Interviewer: A tyrosine on one helix of this target, a DUF7674 domain-containing protein from Sphingobacterium lactis, meets both a helix and a loop of the starting minibinder, which is 91 residues long.

The target's sequence is: MNINMEKVKSQGLAQYMGLRIRNLAPQLRTFYGQANPTAVMQVVVTYLRELCQQKKKRAITQVLKSVSGAYVSGDTFVRESINYLFMYSFERLGHHCSPRQWQGIMAALPLGLKEIYCKHNLH

The binder starts as: MEEKIDKLINKLLKDADKSKDYKEDRKELEENWEEFKKRLDKGDVTPSLLFKVVLVFFKLTGDPFTPETFERINKLFELLKKYYEEKKKKN

This is the structural model for those sequences.
């Protein structure tokens, strides 16, 4: 089966994330059609921090899967925004988590994002 | 445009001088900013280079989750993107 997968472009990133993280759709709708990955990642990272503080594991997993999907399907601009903006913020989140919570988050981290995390932390 | 970016970067460097633990990150920012300027003069700006500069700002601002941090980074990103688009039109 041949599947044509359109790349997620920076102007489509907000809609991509809003469709997959429904609680964020109202906030992300203001950025639909805009090539502003920094603002999108801000909304996503802020939500992820709130979920971690609330210990909502399933919702955290969905956020991580959604970011991973955007990375896998993204054009170069989207992929680099995740590689640098999301992953740096994610690393900082780990500094504020208990070891137990962080282990759970890392276990839920999709392989592609985990590879990026290890690359950034191992040089 | 470059002057606005210089002012924003210098403000971030001034803020970073208040941190004892950011000496290595400060050197990295200075090196990345100089490399960015050199490549910008040649019109050789890529998404990776843009985000490398943005990332070093994150390292120097401390807490990436504060509204002030994100506001500064959004402003820098928009300035860099605007400049990249202007250079693309001239070439």
């Amino acid at each position: 089966m041949n599947i044509n997968m359109e790349k997620v472009k920076s102007q489509g990133l907000a809609q991509y994330m809003g469709l997959r993280i429904r609680n964020l759709a109202p906030q992300l709708r203001t950025f639909y059609g805009q090539a502003n990955p920094t603002a999108v990642m801000q909304v996503v990272v802020t939500y992820l921090r709130e979920l971690c503080q609330q210990k909502k594991k399933r919702a955290i997993t969905q956020v991580l899967k959604s970011v991973s999907g955007a990375y896998v399907s993204g054009d170069t601009f989207v992929r680099e925004s995740i590689n640098y903006l999301f992953m740096y913020s994610f690393e900082r989140l780990g500094h504020h988590c208990s070891p137990r919570q962080w282990q759970g988050i890392m276990a839920a981290l999709p392989l592609g994002l985990k590879e990026i995390y290890c690359k950034h932390n191992l040089h | 445009m470059e002057e606005k970016i210089d002012k924003l970067i210098n403000k971030l460097l001034k803020d970073a001088d208040k941190s004892k633990d950011y000496k290595e990150d400060r050197k990295e920012l200075e090196e990345n900013w100089e490399e960015f300027k050199k490549r910008l003069d040649k019109g050789d700006v890529t998404p990776s280079l843009l985000f490398k500069v943005v990332l070093v700002f994150f390292k120097l601002t401390g807490d990436p989750f504060t509204p002030e941090t994100f506001e500064r980074i959004n402003k820098l990103f928009e300035l860099l993107k605007k400049y990249y688009e202007e250079k693309k039109k001239k070439n």

How does that tyrosine fit into the site?

Designer: It is the target's Tyr88, and with Phe77, Tyr84 and Leu85 it forms a largely hydrophobic surface under binder helix 3. The binder's next loop reaches target Arg49, and helix 4 lies by target Pro37, Thr38 and Gln42. All structures and binding changes here come from computer prediction, with nothing measured in a lab.

Interviewer: Would V54I be a step backward for this binder?

Designer: No, it is a predicted step forward, and becomes the working design. Valine and isoleucine at this helix 3 position both rest on target Leu85. The extra carbon may fill that hydrophobic contact more snugly.

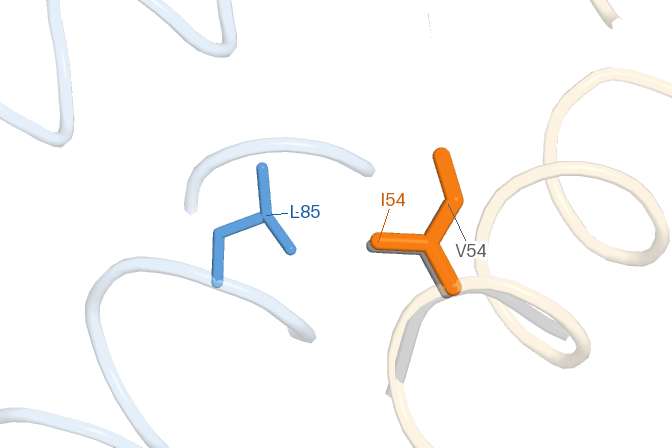
V54I beside target Leu85, with the old side chain gray, the new one orange and target residues blue. Only one of the repeated predictions is pictured each time, with dashes for its possible hydrogen bonds; the text counts only contacts that most of the models share.

Interviewer: So if I introduce F51Y/F58K, does predicted binding go down?

Designer: No, it goes up, and both substitutions stay. In helix 3, Tyr51 keeps the phenylalanine's contacts with target Phe77, Glu80, Ser81, Tyr84 and Leu85, while its hydroxyl allows a hydrogen bond to the Phe77 backbone. Lys58 lies against target Leu85 and Tyr88 as the old ring did, presumably using its hydrocarbon stem. Since they arrive together, neither can take the credit.

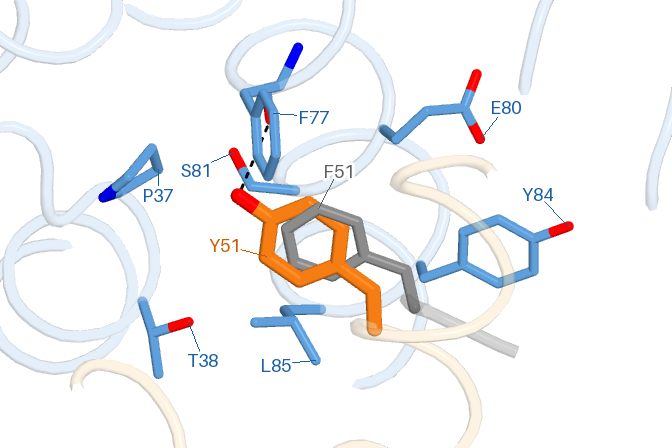
F51Y with target Phe77, Glu80, Ser81, Tyr84 and Leu85.

Interviewer: Give me a call on I73L: keep, cut, or indifferent?

Designer: Cut; modelled binding worsens. Ile73, in helix 4, only grazes target Thr38, and leucine makes no lasting target contact. Binder Asp63 also loses its backbone hydrogen bond to target Arg49, so the altered branching may disturb how the binder sits.

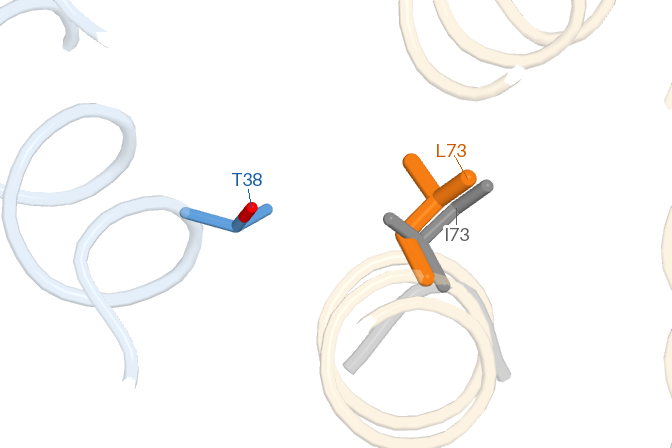
I73L near target Thr38.

Interviewer: If the binder carried K58Y, would its predicted binding get stronger?

Designer: No, it would weaken instead. Tyrosine keeps the contacts with target Leu85 and Tyr88 and adds a hydrogen bond to Ser89, but binder Tyr51 loses its hold on target Phe77. A rigid ring may fit here less easily than a flexible lysine.

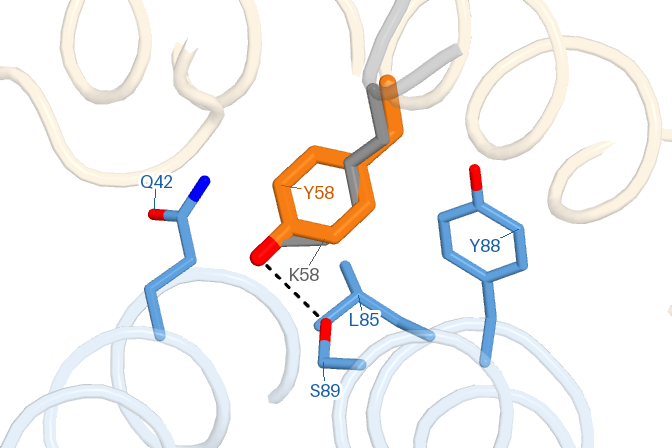
K58Y among target Gln42, Leu85, Tyr88 and Ser89.

Interviewer: Would D63M be a step backward?

Designer: Yes, a large one in the prediction. Asp63, in the binder's loop, touches target Tyr88 and hydrogen-bonds to Ser89 and, through its backbone, to Arg49. With methionine, no reliable bound arrangement emerges. I infer that this polar spot suits a short, negatively charged side chain.

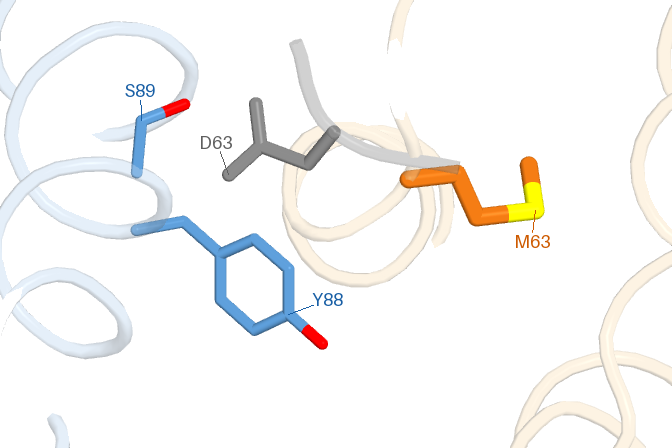
D63M beside target Tyr88 and Ser89.

Interviewer: If I introduce P47V/D63L/Y84F, does expected binding go down?

Designer: Yes, it drops steeply, and the binder cannot be placed with confidence. Before the substitutions, Pro47 in helix 3 touches target Thr76, Phe77 and Glu80, and the binder's own Tyr84, in helix 4, touches target Phe77. Losing Asp63 again is a plausible cause, though the other substitutions may contribute.

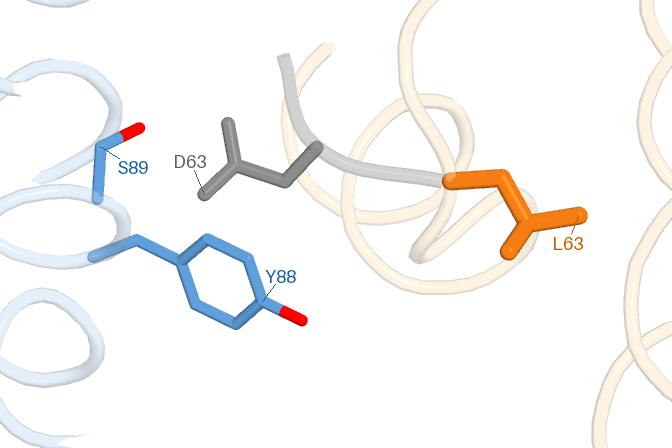
D63L, overlaid on the working design's pose, with target Tyr88 and Ser89.

Interviewer: What is your call on P47Y/Y51L?

Designer: Cut; predicted binding is far worse, with no trustworthy complex to inspect. A bulky ring replaces the compact proline next to target Phe77, while leucine gives up Tyr51's broad aromatic face and its hydrogen bond. Either could be responsible.

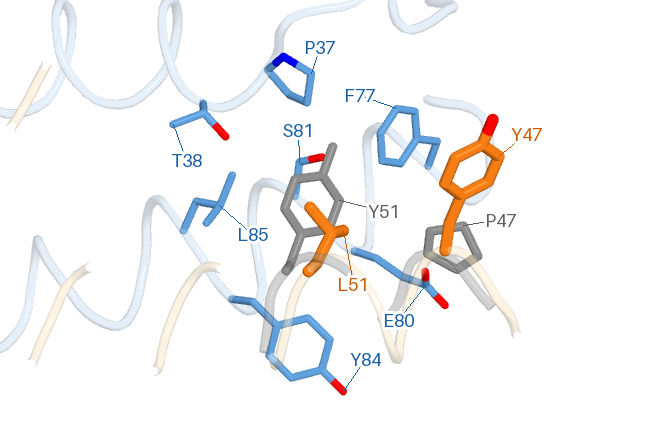
P47Y/Y51L with target Phe77, Glu80, Tyr84 and Leu85.

Interviewer: With E78R, would the modelled binding get stronger?

Designer: No, it would stay about the same, so the working design keeps Glu78. That helix 4 glutamate hydrogen-bonds to Asn36 in a target loop, which arginine merely brushes. Since the charge reverses without apparent cost, that bond probably matters little.

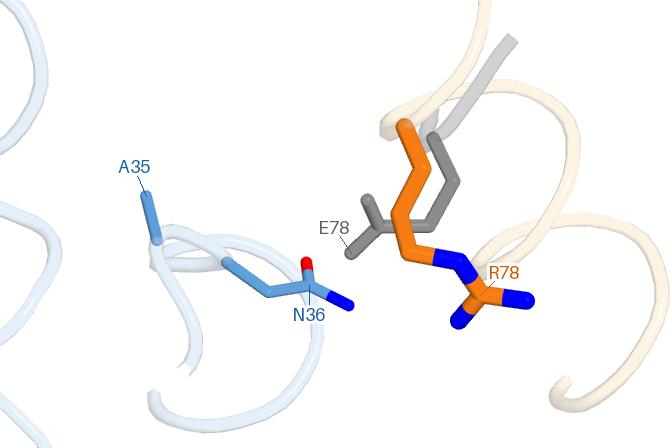
E78R near target Ala35 and Asn36.

Interviewer: Would F77H set the binder back?

Designer: No, it is predicted to move it forward, and it joins the working design. The binder's Phe77, in helix 4, leans on target Asn36, Pro37 and Thr38, whereas histidine only skims Ala35, Pro37 and Thr38. Elsewhere, binder Ser48 gains a hydrogen bond to target Tyr84, though Tyr51 loses its bond to the target backbone. A smaller, polar ring may suit this partly polar edge, but the contacts give no clear explanation.

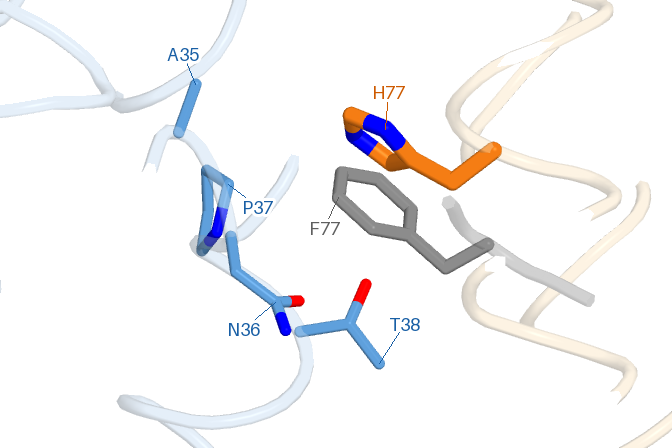
F77H with target Ala35, Asn36, Pro37 and Thr38.

Interviewer: So if I introduce N74D, does binding go down in the prediction?

Designer: Yes, it drops. Asparagine and aspartate at this helix 4 position both hydrogen-bond to target Asn36, so the contacts don't account for it. Perhaps a negative charge is unwelcome there.

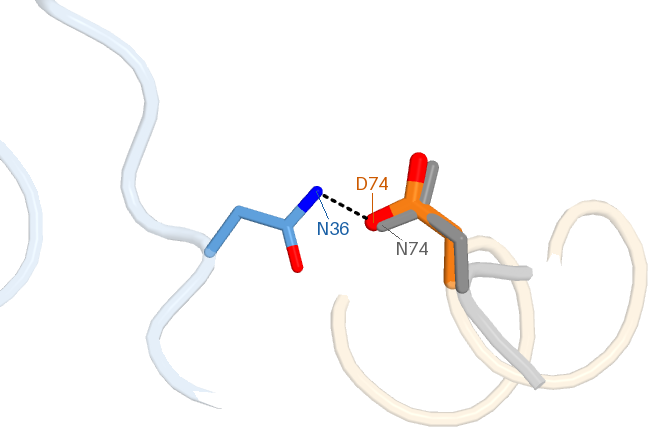
N74D beside target Asn36.

Interviewer: Keep, cut, or indifferent on S48A?

Designer: Cut; computed binding worsens. Alanine at this helix 3 position touches target Glu80 and Tyr84, but cannot make the serine's hydrogen bond to Tyr84. The hydroxyl seems worth more than that small nonpolar contact.

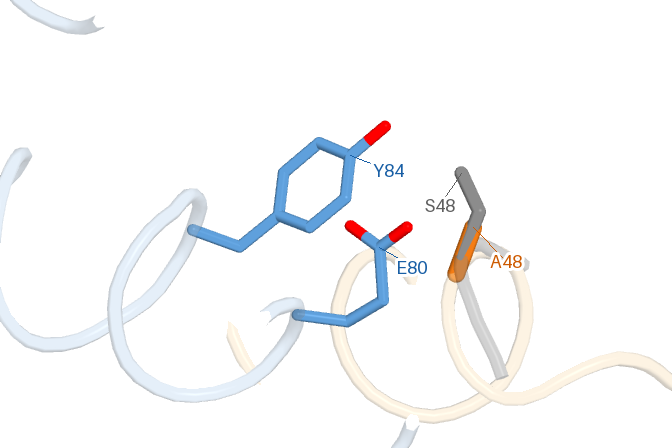
S48A with target Glu80 and Tyr84.

Interviewer: If the binder carried P47V alone, would you expect stronger binding?

Designer: No, it is predicted to weaken. Valine touches the same target residues as proline, Thr76, Phe77 and Glu80. However, binder Ser48 loses its hydrogen bond to target Tyr84, and the binder's loop loses contacts with target Gln42. Proline's rigidity may help position helix 3.

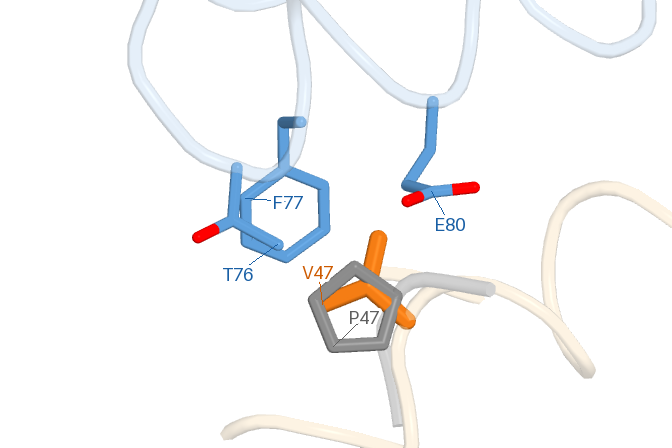
P47V against target Thr76, Phe77 and Glu80.

Interviewer: Would K59M/D63T/I73V be a step backward?

Designer: Yes, predicted binding falls a long way, and no dependable placement remains. In the working design, Lys59 in helix 3 lies on target Tyr88, Ile73 grazes Thr38, and Asp63 has a salt bridge to Arg49 and a hydrogen bond to Ser89. Threonine cannot form that salt bridge, which fits the other Asp63 replacements, but its effect is not isolated here.

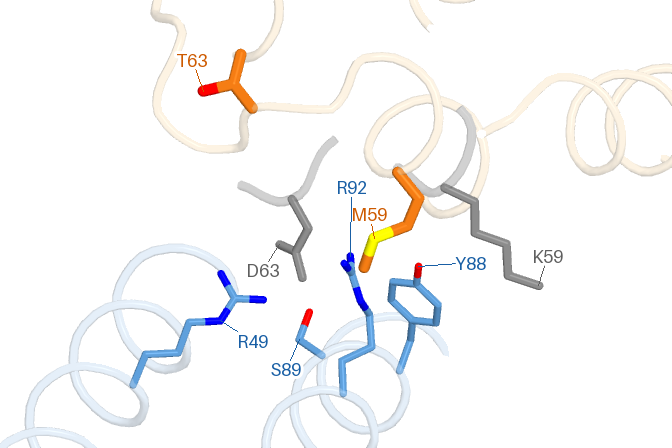
K59M/D63T, overlaid on the working design's pose, with target Arg49, Tyr88, Ser89 and Arg92.

Interviewer: If I introduce I73L/N74V, does modelled binding go down?

Designer: Yes, sharply, and the prediction settles on no convincing complex. Valine lacks the amide with which Asn74 can hydrogen-bond to target Asn36, and leucine reshapes the residue next to target Thr38. I73L was unfavorable alone in an earlier design, so this says little about valine itself.

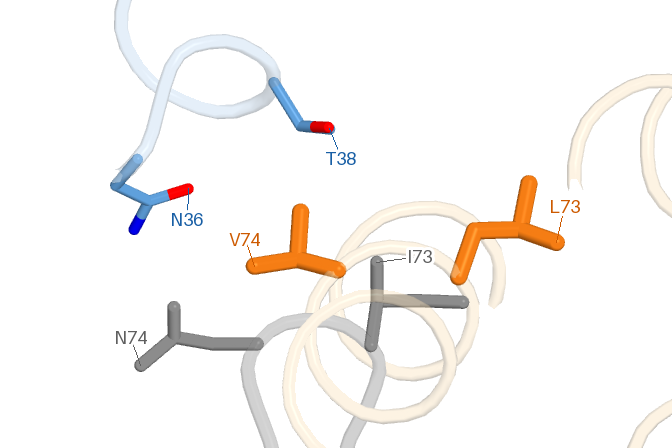
I73L/N74V near target Asn36 and Thr38.

Interviewer: And your call on R72Q?

Designer: Cut; predicted binding is much worse. Neither residue at this helix 4 position makes a lasting contact with the target, although binder Ser48 and Leu55 lose interactions with target Tyr84. The contacts don't explain so large a loss. Arginine might support the binder's own fold or charge balance.

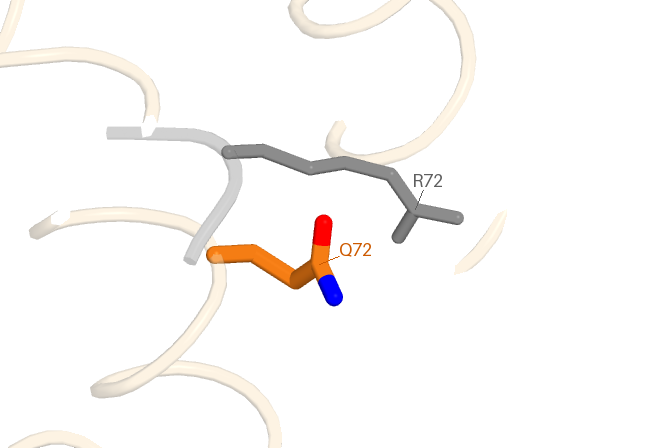
R72Q, with no target residue close enough to be drawn.

Interviewer: With Y51F/L55M/F65W, would predicted binding get stronger?

Designer: No, it would be far weaker. Phe51 keeps the tyrosine's contacts and adds target Pro37, while Met55 in helix 3 touches target Tyr84 and Tyr88 as leucine did. In the loop, Trp65 rests on target Gln42, but the backbone hydrogen bond that Phe65 made to it is gone, as is the one from binder Ser48 to target Tyr84. Those lost bonds may matter, though no single substitution can be blamed.

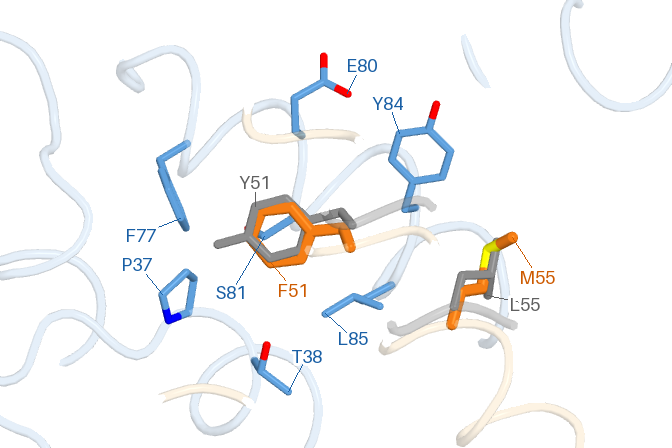
Y51F/L55M with target Pro37, Phe77, Tyr84 and Leu85.

Interviewer: Would V56A/F65D/N74V be a step backward?

Designer: No, it is a predicted step forward, and all three are carried on. Position 56, in helix 3, has no regular target contact with either side chain. Asp65 trades the backbone bond to target Gln42 for a salt bridge with Arg49, putting another carboxylate by that positive charge. Val74 still hydrogen-bonds to target Asn36, using its backbone, and adds a nonpolar contact with Ala39. Both changes make chemical sense, but their separate contributions are unknown.

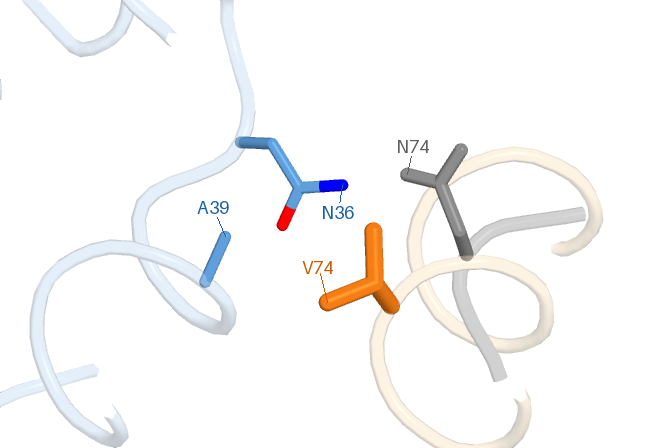
N74V beside target Asn36 and Ala39.

Interviewer: Which design comes out best overall?

Designer: That one, which carries F51Y/V54I/V56A/F58K/F65D/N74V/F77H. Its predicted binding is far better than the starting design's, and its interface is modelled with confidence.

Its sequence is: MEEKIDKLINKLLKDADKSKDYKEDRKELEENWEEFKKRLDKGDVTPSLLYKVILAFKKLTGDPDTPETFERIVKLHELLKKYYEEKKKKN

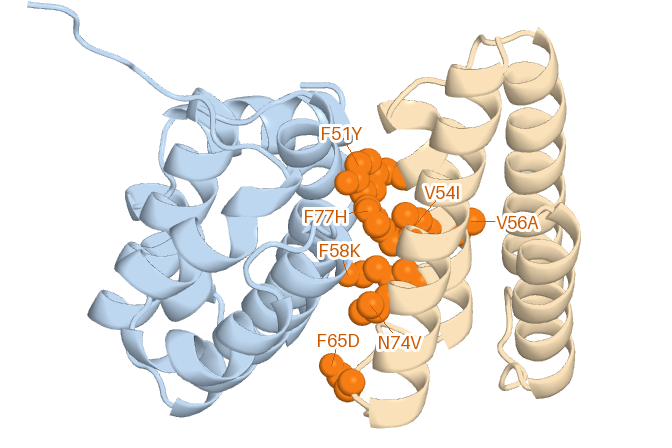
The whole final complex, with the target pale blue, the binder pale orange and the side chains that differ from the start as orange spheres.

Interviewer: What does this target want from a binder?

Designer: The predictions favor a hydrophobic helix face with well-placed polar groups. Binder Tyr51 spreads its ring over the target from Phe77 to Leu85, while aliphatic Ile54 and Leu55 cover Leu85 and the neighboring tyrosines. Position 47 favors proline, and position 48 a small hydroxyl for target Tyr84. Lysines at 58 and 59 lie along target Tyr88, with Lys58 also hydrogen-bonding to Gln42 and Ser89.

In the loop, the favored design sets Asp63 and Asp65 against target Arg49. On helix 4, it uses nonpolar Phe70, Ile73 and Val74 around target Thr38, Ala39 and Gln42, and a polar ring, His77, which ends up hydrogen-bonded to Thr38.

The predictions argue against replacing the binder's Asp63, since every design that does so fares far worse. They also disfavor valine at 47, alanine at 48, tyrosine at 58, leucine at 73 and aspartate at 74. Arg72 is best left in place, even though it has no steady contact with the target.